# Editing a nanobody against a Pseudomonas ABM domain

A tryptophan, the largest of the amino acids, sits on a helix of this ABM domain-containing protein from Pseudomonas, close in sequence to a methionine and a leucine and just ahead of a β-strand. This protein was the target for a nanobody that was edited step by step, each candidate being made from the best design so far and compared with it. Nothing here was measured: every structure and every outcome is a prediction.

Target sequence: MLVSAINTVEIHANQGRSNEVGTRLPRMLDVLNSTTPCVAYTFTASKHDNASWIVSGYWQSETQMQAHFSHPELTGFMELLWSGAISHIQFNSFVVDANEVT

Starting nanobody: QVQLVESGGGLVQPGGSLRLSCAASGFNSSTSRPIFMGWFRQAPGQGLEAVAAIVGREGTIYYADSVKGRFTISRDNSKNTLYLQMNSLRAEDTAVYYCAALIYFRGGLIDFKLYWGQGTLVTVSS

Computed backbone of the complex, before any changes:
């Protein structure tokens, strides 16, 4: 099962809001894992700061990754921003190509 | 470098008006665009509060309940400038107002990032 594309979301919770973010992220990822063809959707919290999170989606193809960017569950990140739960968000994506890795 | 620069803050009496501006620059407008632009505020000793936003290509507008009917958000897309018209100002509107923008960068893959301005102080006092 080869991973050919990866998307990431970096977020930082505001003071006093990390429990809310930590509760919402797993629920969002459960939906993404069950409703998209991803290899996996996971997250990692900072070792020394339970207010910072890296969310990662792993895909067998760039096409599948790009198609999921319209998924309604992704609006949950904007809802976190609007509610004041987070003050930093950055989305990135990239393709893993064996010919370009060497 | 992407920059958001707020202006238009100041001292005003209760019942007065101010117009805030937020100019977004430092990105190629032919390949990048804001997909969210909004105003947030922080009063002394308080957390950050959302005030108003324009979201998406359709330009859907949102207001906090505390400002509905008094504040109007608008955007000039040709200048990438966001405005907040604040009427009927009250003492509780005193805060530093921050502009925020989520900017999409087209470069073959989807990348976008949230940016903040440095804030502009609004003081409503008699």
């Amino acid at each position: 099962m080869l991973v050919s594309a990866i998307n990431t979301v970096e977020i930082h919770a505001n003071q006093g809001r990390s429990n809310e973010v930590g509760t919402r992220l797993p629920r969002m990822l459960d939906v993404l894992n069950s409703t998209t063809p991803c290899v996996a959707y996971t997250f990692t919290a900072s070792k020394h700061d339970n207010a910072s999170w890296i969310v990662s989606g792993y895909w067998q193809s760039e096409t599948q990754m790009q198609a999921h960017f319209s998924h309604p569950e992704l609006t949950g990140f904007m809802e976190l921003l609007w509610s004041g739960a987070i003050s930093h968000i950055q989305f990135n994506s990239f393709v893993v190509d064996a010919n370009e890795v060497t | 470098q992407v920059q958001l620069v707020e202006s238009g803050g100041g001292l005003v009496q209760p019942g007065g008006s101010l117009r805030l501006s937020c100019a977004a620059s430092g990105f190629n407008s032919s390949t990048s665009r804001p997909i969210f632009m909004g105003w947030f505020r922080q009063a002394p000793g308080q957390g950050l509060e959302a005030v108003a936003a324009i979201v998406g290509r359709e330009g859907t507008i949102y207001y906090a309940d505390s400002v509905k009917g008094r504040f109007t958000i608008s955007r000039d897309n040709s200048k990438n400038t966001l405005y907040l018209q604040m009427n009927s100002l009250r003492a509780e509107d005193t805060a530093v107002y921050y502009c925020a923008a989520l900017i999409y960068f087209r470069g073959g893959l989807i990348d976008f990032k949230l940016y903040w301005g440095q804030g502009t102080l609004v003081t409503v006092s008699s």

Residues are numbered sequentially along each chain, not by an antibody convention. The starting nanobody had no reliably predicted position on the target.

## K113P

Replacing the lysine at position 113 of the binder's CDR3 with proline put the candidate behind in the prediction. Neither version could be placed on the target with confidence, so no contact explained the difference. The starting design was retained.

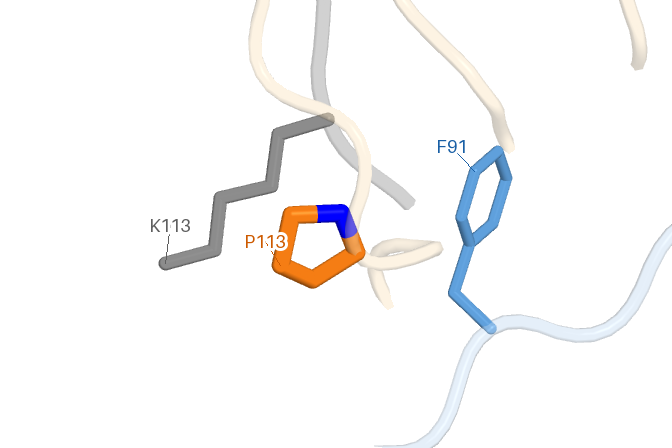
K113P near target F91, with the old binder laid onto the new pose, the old side chain in gray, the new one in orange and the target residue in blue. Each close-up shows one of several predicted models, with close polar atoms joined by dashes; the text goes by what most predictions agree on, which may be fewer bonds.

## I110F

I110F, also in CDR3, was predicted to bind more weakly than the start. An aromatic ring in place of the branched isoleucine left the binding mode unresolved, and the edit was dropped.

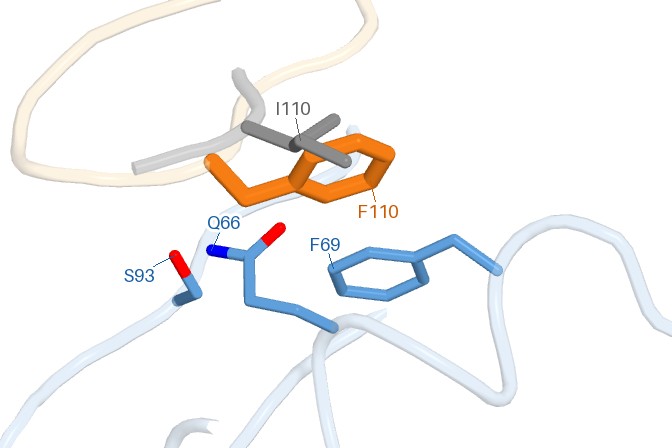
I110F with target Q66, F69 and S93.

## K113E

With K113E, the candidate came out far ahead in the prediction. The nanobody now took up a well-defined position, in which its E113 packed against H88 and Q90 on the target's strand.

The edit reversed a charge while keeping a fairly long, flexible side chain. Glutamate may suit a neighboring histidine and glutamine, both able to donate hydrogen bonds, although only packing was modelled. This became the best design so far.

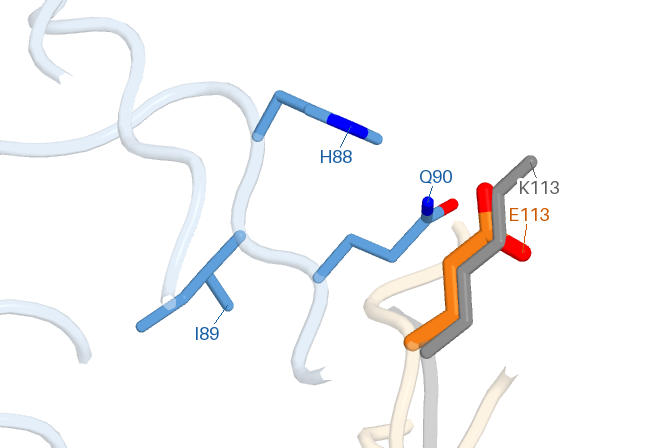
K113E beside target H88, I89 and Q90.

## D111F and E113Q

The CDR3 pair D111F and E113Q came out behind in the prediction. Binder D111 had made a backbone-to-backbone hydrogen bond with target F91, packed against F91 and N92, and hydrogen-bonded to S93. F111 lay against target Q90 and N92 with neither bond, while Q113 kept target Q90 but lost H88.

The neighbors shifted too. Binder L109 gained contact with target S93, and binder I110 traded target Q90 for F69 and a backbone bond with S93. These gains apparently did not cover the losses, and both edits were discarded.

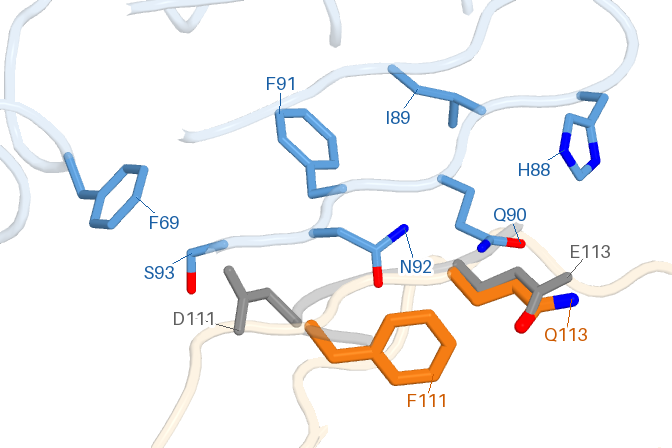
D111F and E113Q with target F69 and H88 through S93.

## F36I and D111H

Combining F36I in CDR1 with D111H in CDR3 gave much weaker predicted binding, and the nanobody no longer had a dependable placement. Binder F36 had rested on the target's helical M78 and L81, a natural hydrophobic setting for a phenyl ring, while D111 had bonded to the strand. Since both parts of the interface were edited, the loss could not be assigned to either.

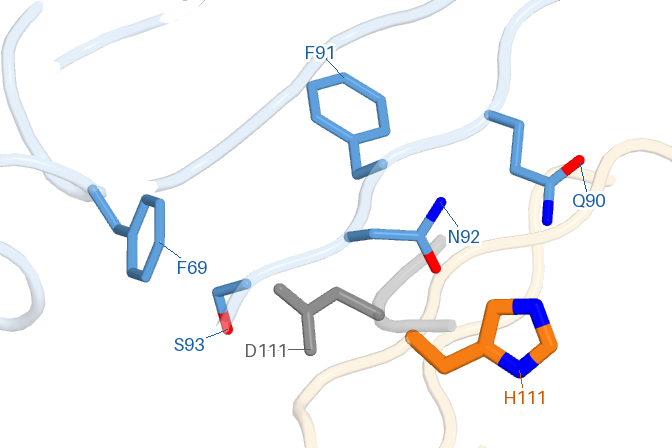
D111H with target F69 and Q90 through S93.

## L102N and L114I

The candidate carrying L102N and L114I, both in CDR3, fell far behind in the prediction and lost its defined pose. Binder L102 had touched target M78. Binder L114 had packed against target L81, H88 and I89 and shared a backbone hydrogen bond with I89.

Polar asparagine is plausibly a poor partner for methionine, and isoleucine, which branches closer to the backbone than leucine, may not fit between helix and strand. Neither edit was tested alone.

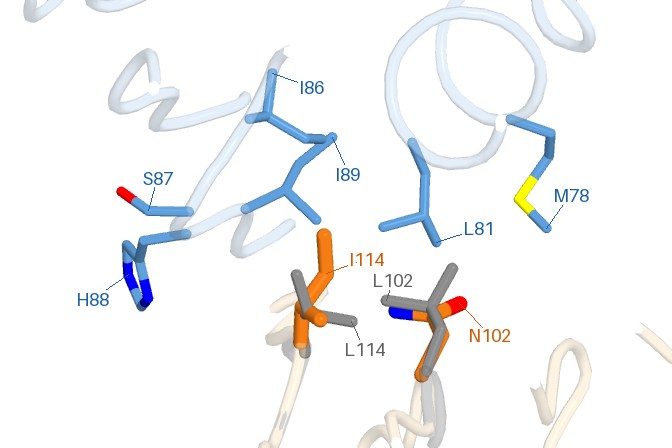
L114I and L102N, with the variant laid onto the earlier design's pose, among target M78, L81 and I86 through I89.

## S29P, D111N, F112I and E113P

Together, S29P, D111N, F112I and E113P were predicted to weaken binding greatly, and no trustworthy complex emerged. Binder S29, in CDR1, had made no lasting contact. The other three had run along the target's strand, with binder F112 both packing against target F91 and hydrogen-bonding to its backbone.

Proline lacks an amide hydrogen and restricts the backbone, so it may have disrupted this stretch. That would fit the earlier K113P result, but this candidate could not establish the cause.

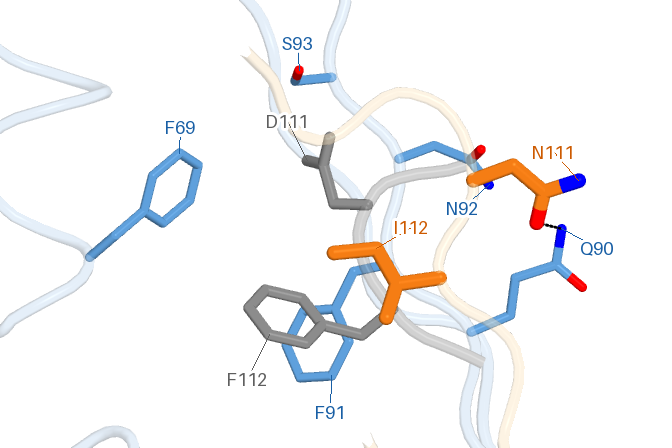
D111N and F112I with target F69 and Q90 through S93.

## D111N

On its own, D111N was predicted to bind more tightly than the best design so far. The contacts did not explain why. Binder N111 only grazed target F91 and N92, without the aspartate's hydrogen bonds, and binder E113 lost its contact with target H88.

Asparagine keeps aspartate's shape without its charge, so a small, neutral polar group may simply have suited this position. D111N was carried forward alongside K113E.

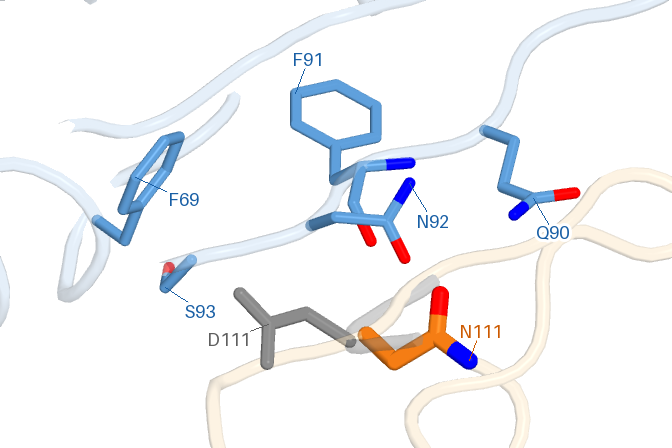
D111N with target F69 and Q90 through S93.

## G108R

G108R, in CDR3, left the candidate far behind in the prediction. Neither the glycine nor the arginine held a persistent contact with the target, though binder framework residue F40 lost its packing against target G84. Glycine permits backbone shapes that other residues resist, so an indirect effect on the loop was possible in this sequence, but the contacts did not account for so large a drop.

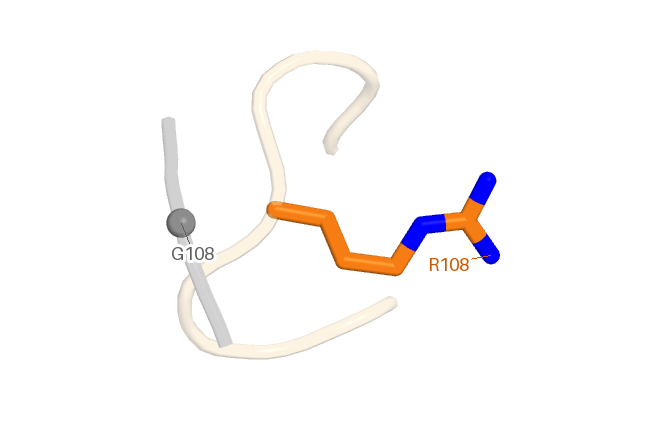
G108R, with no target residue close enough to be drawn.

## R33D

Predicted binding weakened with R33D, a charge reversal in CDR1. Position 33 had no consistent target partner before or after, so the interface offered no explanation. The best design so far still carried only D111N and K113E.

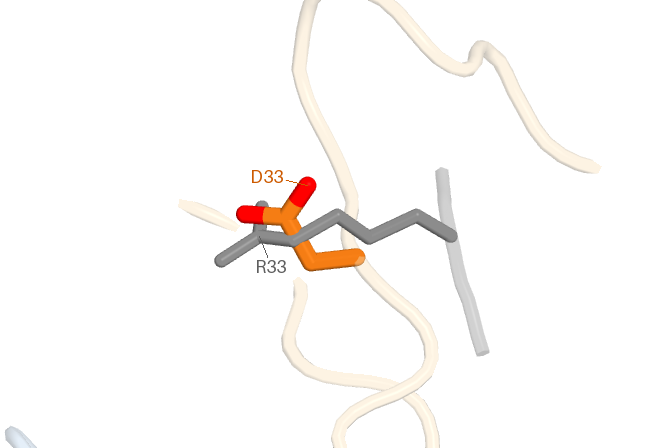
R33D, with no target residue near enough to appear.

## F36M, Y62L, I110Y and L114R

The set F36M, Y62L, I110Y and L114R came out far behind in the prediction, with no reliable docking. Binder F36 had covered target M78 and L81, and Y62 in CDR2 had leaned on the target's tryptophan, W82. Binder I110 had only brushed target F91 and N92, whereas L114 had bridged helix and strand.

Removing two aromatic rings from the helix and putting a charge beside target L81 and I89 could each have been costly, but their effects could not be separated.

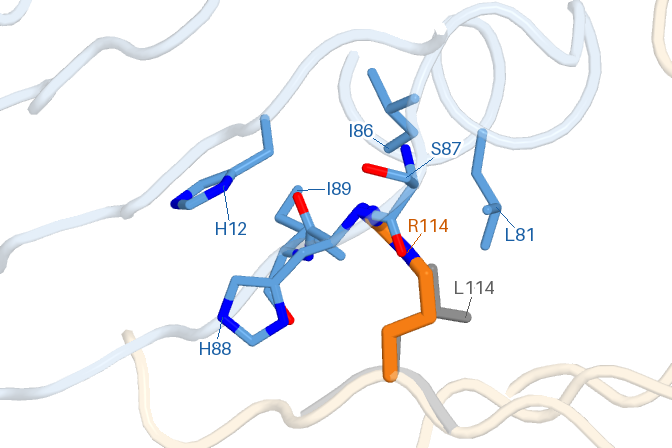
L114R, with the variant laid onto the earlier design's pose, near target H12, L81 and I86 through I89.

## N28D, R33D, G108R and F112I

A candidate with N28D, R33D, G108R and F112I came out ahead in the prediction. Binder R108 now formed a salt bridge with E62 on a target helix. Binder I112 preserved the phenylalanine's packing and backbone bond with target F91, and the CDR1 positions 28 and 33 still made no stable contact. Elsewhere, the backbone of binder I110 gained a hydrogen bond to target S93, and binder E113 regained target H88.

R33D and G108R had each been unfavorable alone, so a single-edit result did not foretell the combination. Perhaps the strand-favoring isoleucine helped arrange CDR3 so that the arginine reached a partner, but no variant isolated that effect. All four edits were kept.

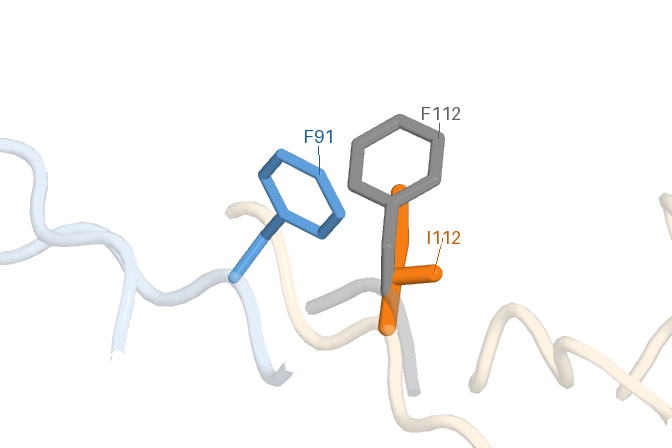
F112I against target F91.

## L109S

The CDR3 edit L109S was predicted to bind more weakly. Binder L109 had packed against target S93 and F94, whereas the serine made a backbone-to-backbone bond with S93. Its neighbor I110 lost both hydrogen bonds to target S93 and its contact with target F69.

In exchange, binder I35 reached target M78, binder I110 touched target Q90, and binder N111 gained a backbone bond with target F91. The leucine's bulk may have held the loop in a more favorable alignment along the strand, and it was retained.

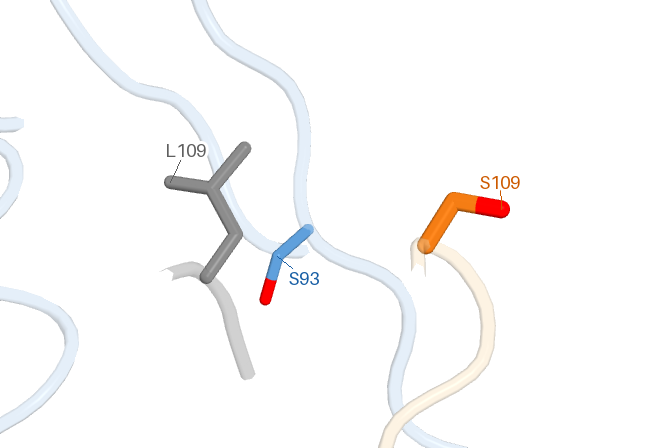
L109S beside target S93, with the old binder laid onto the new pose.

## S29P and Y104R

S29P in CDR1 and Y104R in CDR3 together gave tighter predicted binding. Neither position engaged the target consistently, before or after, so the contacts left the gain unexplained. A stiffer CDR1 or an altered surface charge might have contributed. Both edits joined the best design so far.

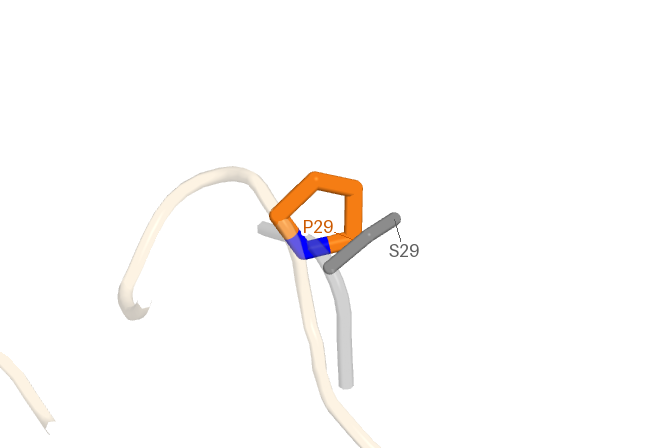
S29P, with no target residue within drawing distance.

## I112V

Trimming one methyl group from CDR3 through I112V put the candidate behind in the prediction. The valine kept both the packing and the backbone bond with target F91, and the changes appeared around it. Binder I110 lost its packing with target F91 and its backbone pairing with S93, and binder E113 lost target H88, although binder L109 gained target F94.

The larger isoleucine may have helped seat its neighbors, and it stayed in the design.

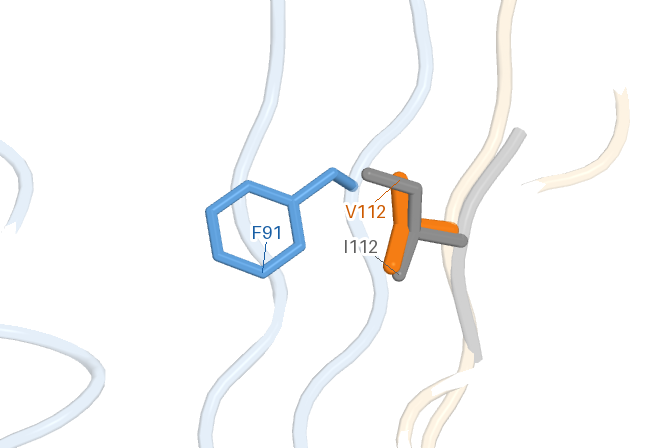
I112V against target F91.

## F36P, I110W, I112V and E113D

Much weaker binding was predicted for F36P, I110W, I112V and E113D combined, and the nanobody's position became uncertain. All four original residues had been at the interface: F36 on target M78 and L81, I112 on target F91, and E113 on target H88 and Q90. Binder I110 had nestled among target F69, F91 and N92 while bonding twice to S93.

Tryptophan may have been too bulky there, and proline could hardly replace a phenyl ring at position 36, but the individual contributions remained unknown.

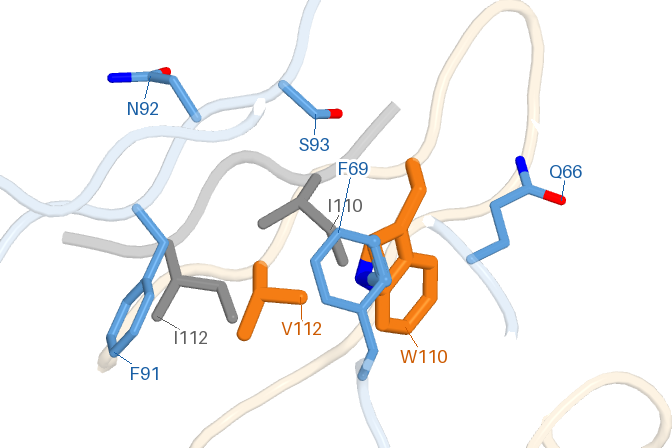
I110W and I112V with target Q66, F69, F91, N92 and S93.

## R108Q and E113D

With R108Q and E113D, the candidate came out far behind in the prediction. Binder R108 had made a salt bridge with target E62 and a backbone hydrogen bond to target Q66, and the neutral glutamine held neither. Binder D113 packed against target Q90 and hydrogen-bonded to it, but no longer reached H88. Binder I110 also lost target F69 and F91, while binder L109 gained target F94.

The missing positive charge, the shorter acid or both may have loosened CDR3. Neither edit was kept.

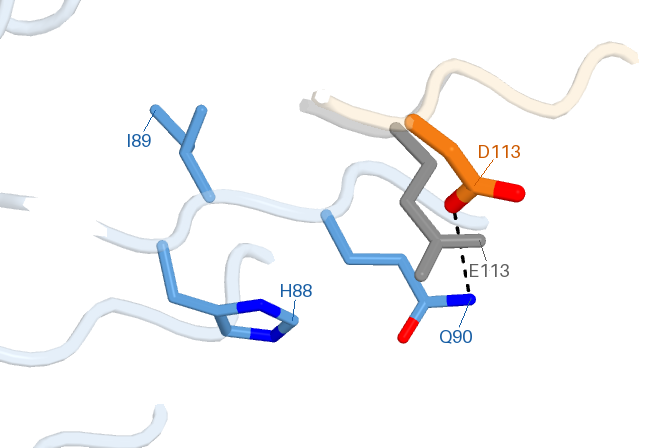
E113D beside target H88, I89 and Q90.

## The design with N28D, S29P, R33D, Y104R, G108R, D111N, F112I and K113E

The best design overall was the one reached by adding S29P and Y104R. It had a confidently modelled interface and was predicted to bind far more tightly than the start.

Final sequence: QVQLVESGGGLVQPGGSLRLSCAASGFDPSTSDPIFMGWFRQAPGQGLEAVAAIVGREGTIYYADSVKGRFTISRDNSKNTLYLQMNSLRAEDTAVYYCAALIRFRGRLINIELYWGQGTLVTVSS

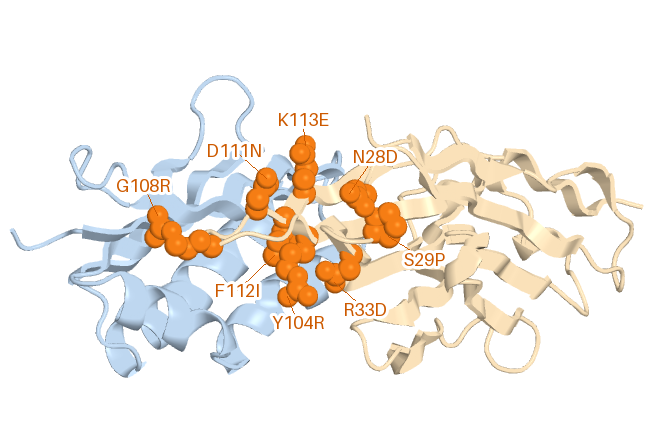
The whole final complex, with the target in pale blue, the binder in pale orange and the side chains that differ from the start as orange spheres.

The predictions favored a binder that paired with the target's strand through its backbone, with binder I110, I112 and L114 bonding to target S93, F91 and I89, respectively. Hydrophobic side chains suited these positions, and size mattered: isoleucine did better than valine at 112, and leucine better than serine at neighboring 109. Between them the preference was polar, with asparagine at 111 and glutamate at 113, against target H88 and Q90. K113E was the one edit that produced a large predicted gain alone.

The favored design also covered the target's hydrophobic helix. Binder F36 and L102 met target M78, binder F36, F40 and L114 met target L81, and binder F40, A50, A53 and Y62 surrounded target W82. Binder W116 added a hydrogen bond to the backbone of target S87. None of these binder positions was edited alone, so the case for them rested mainly on the modelled structure. Arginine at binder position 108 was favored only in a sequence where it reached target E62.

The predictions argued against lysine or proline at binder position 113 and against shrinking 109 or 112 to serine or valine. They also counseled leaving binder F36 and L114 in place, since every combination that replaced either one lost its defined position on the target.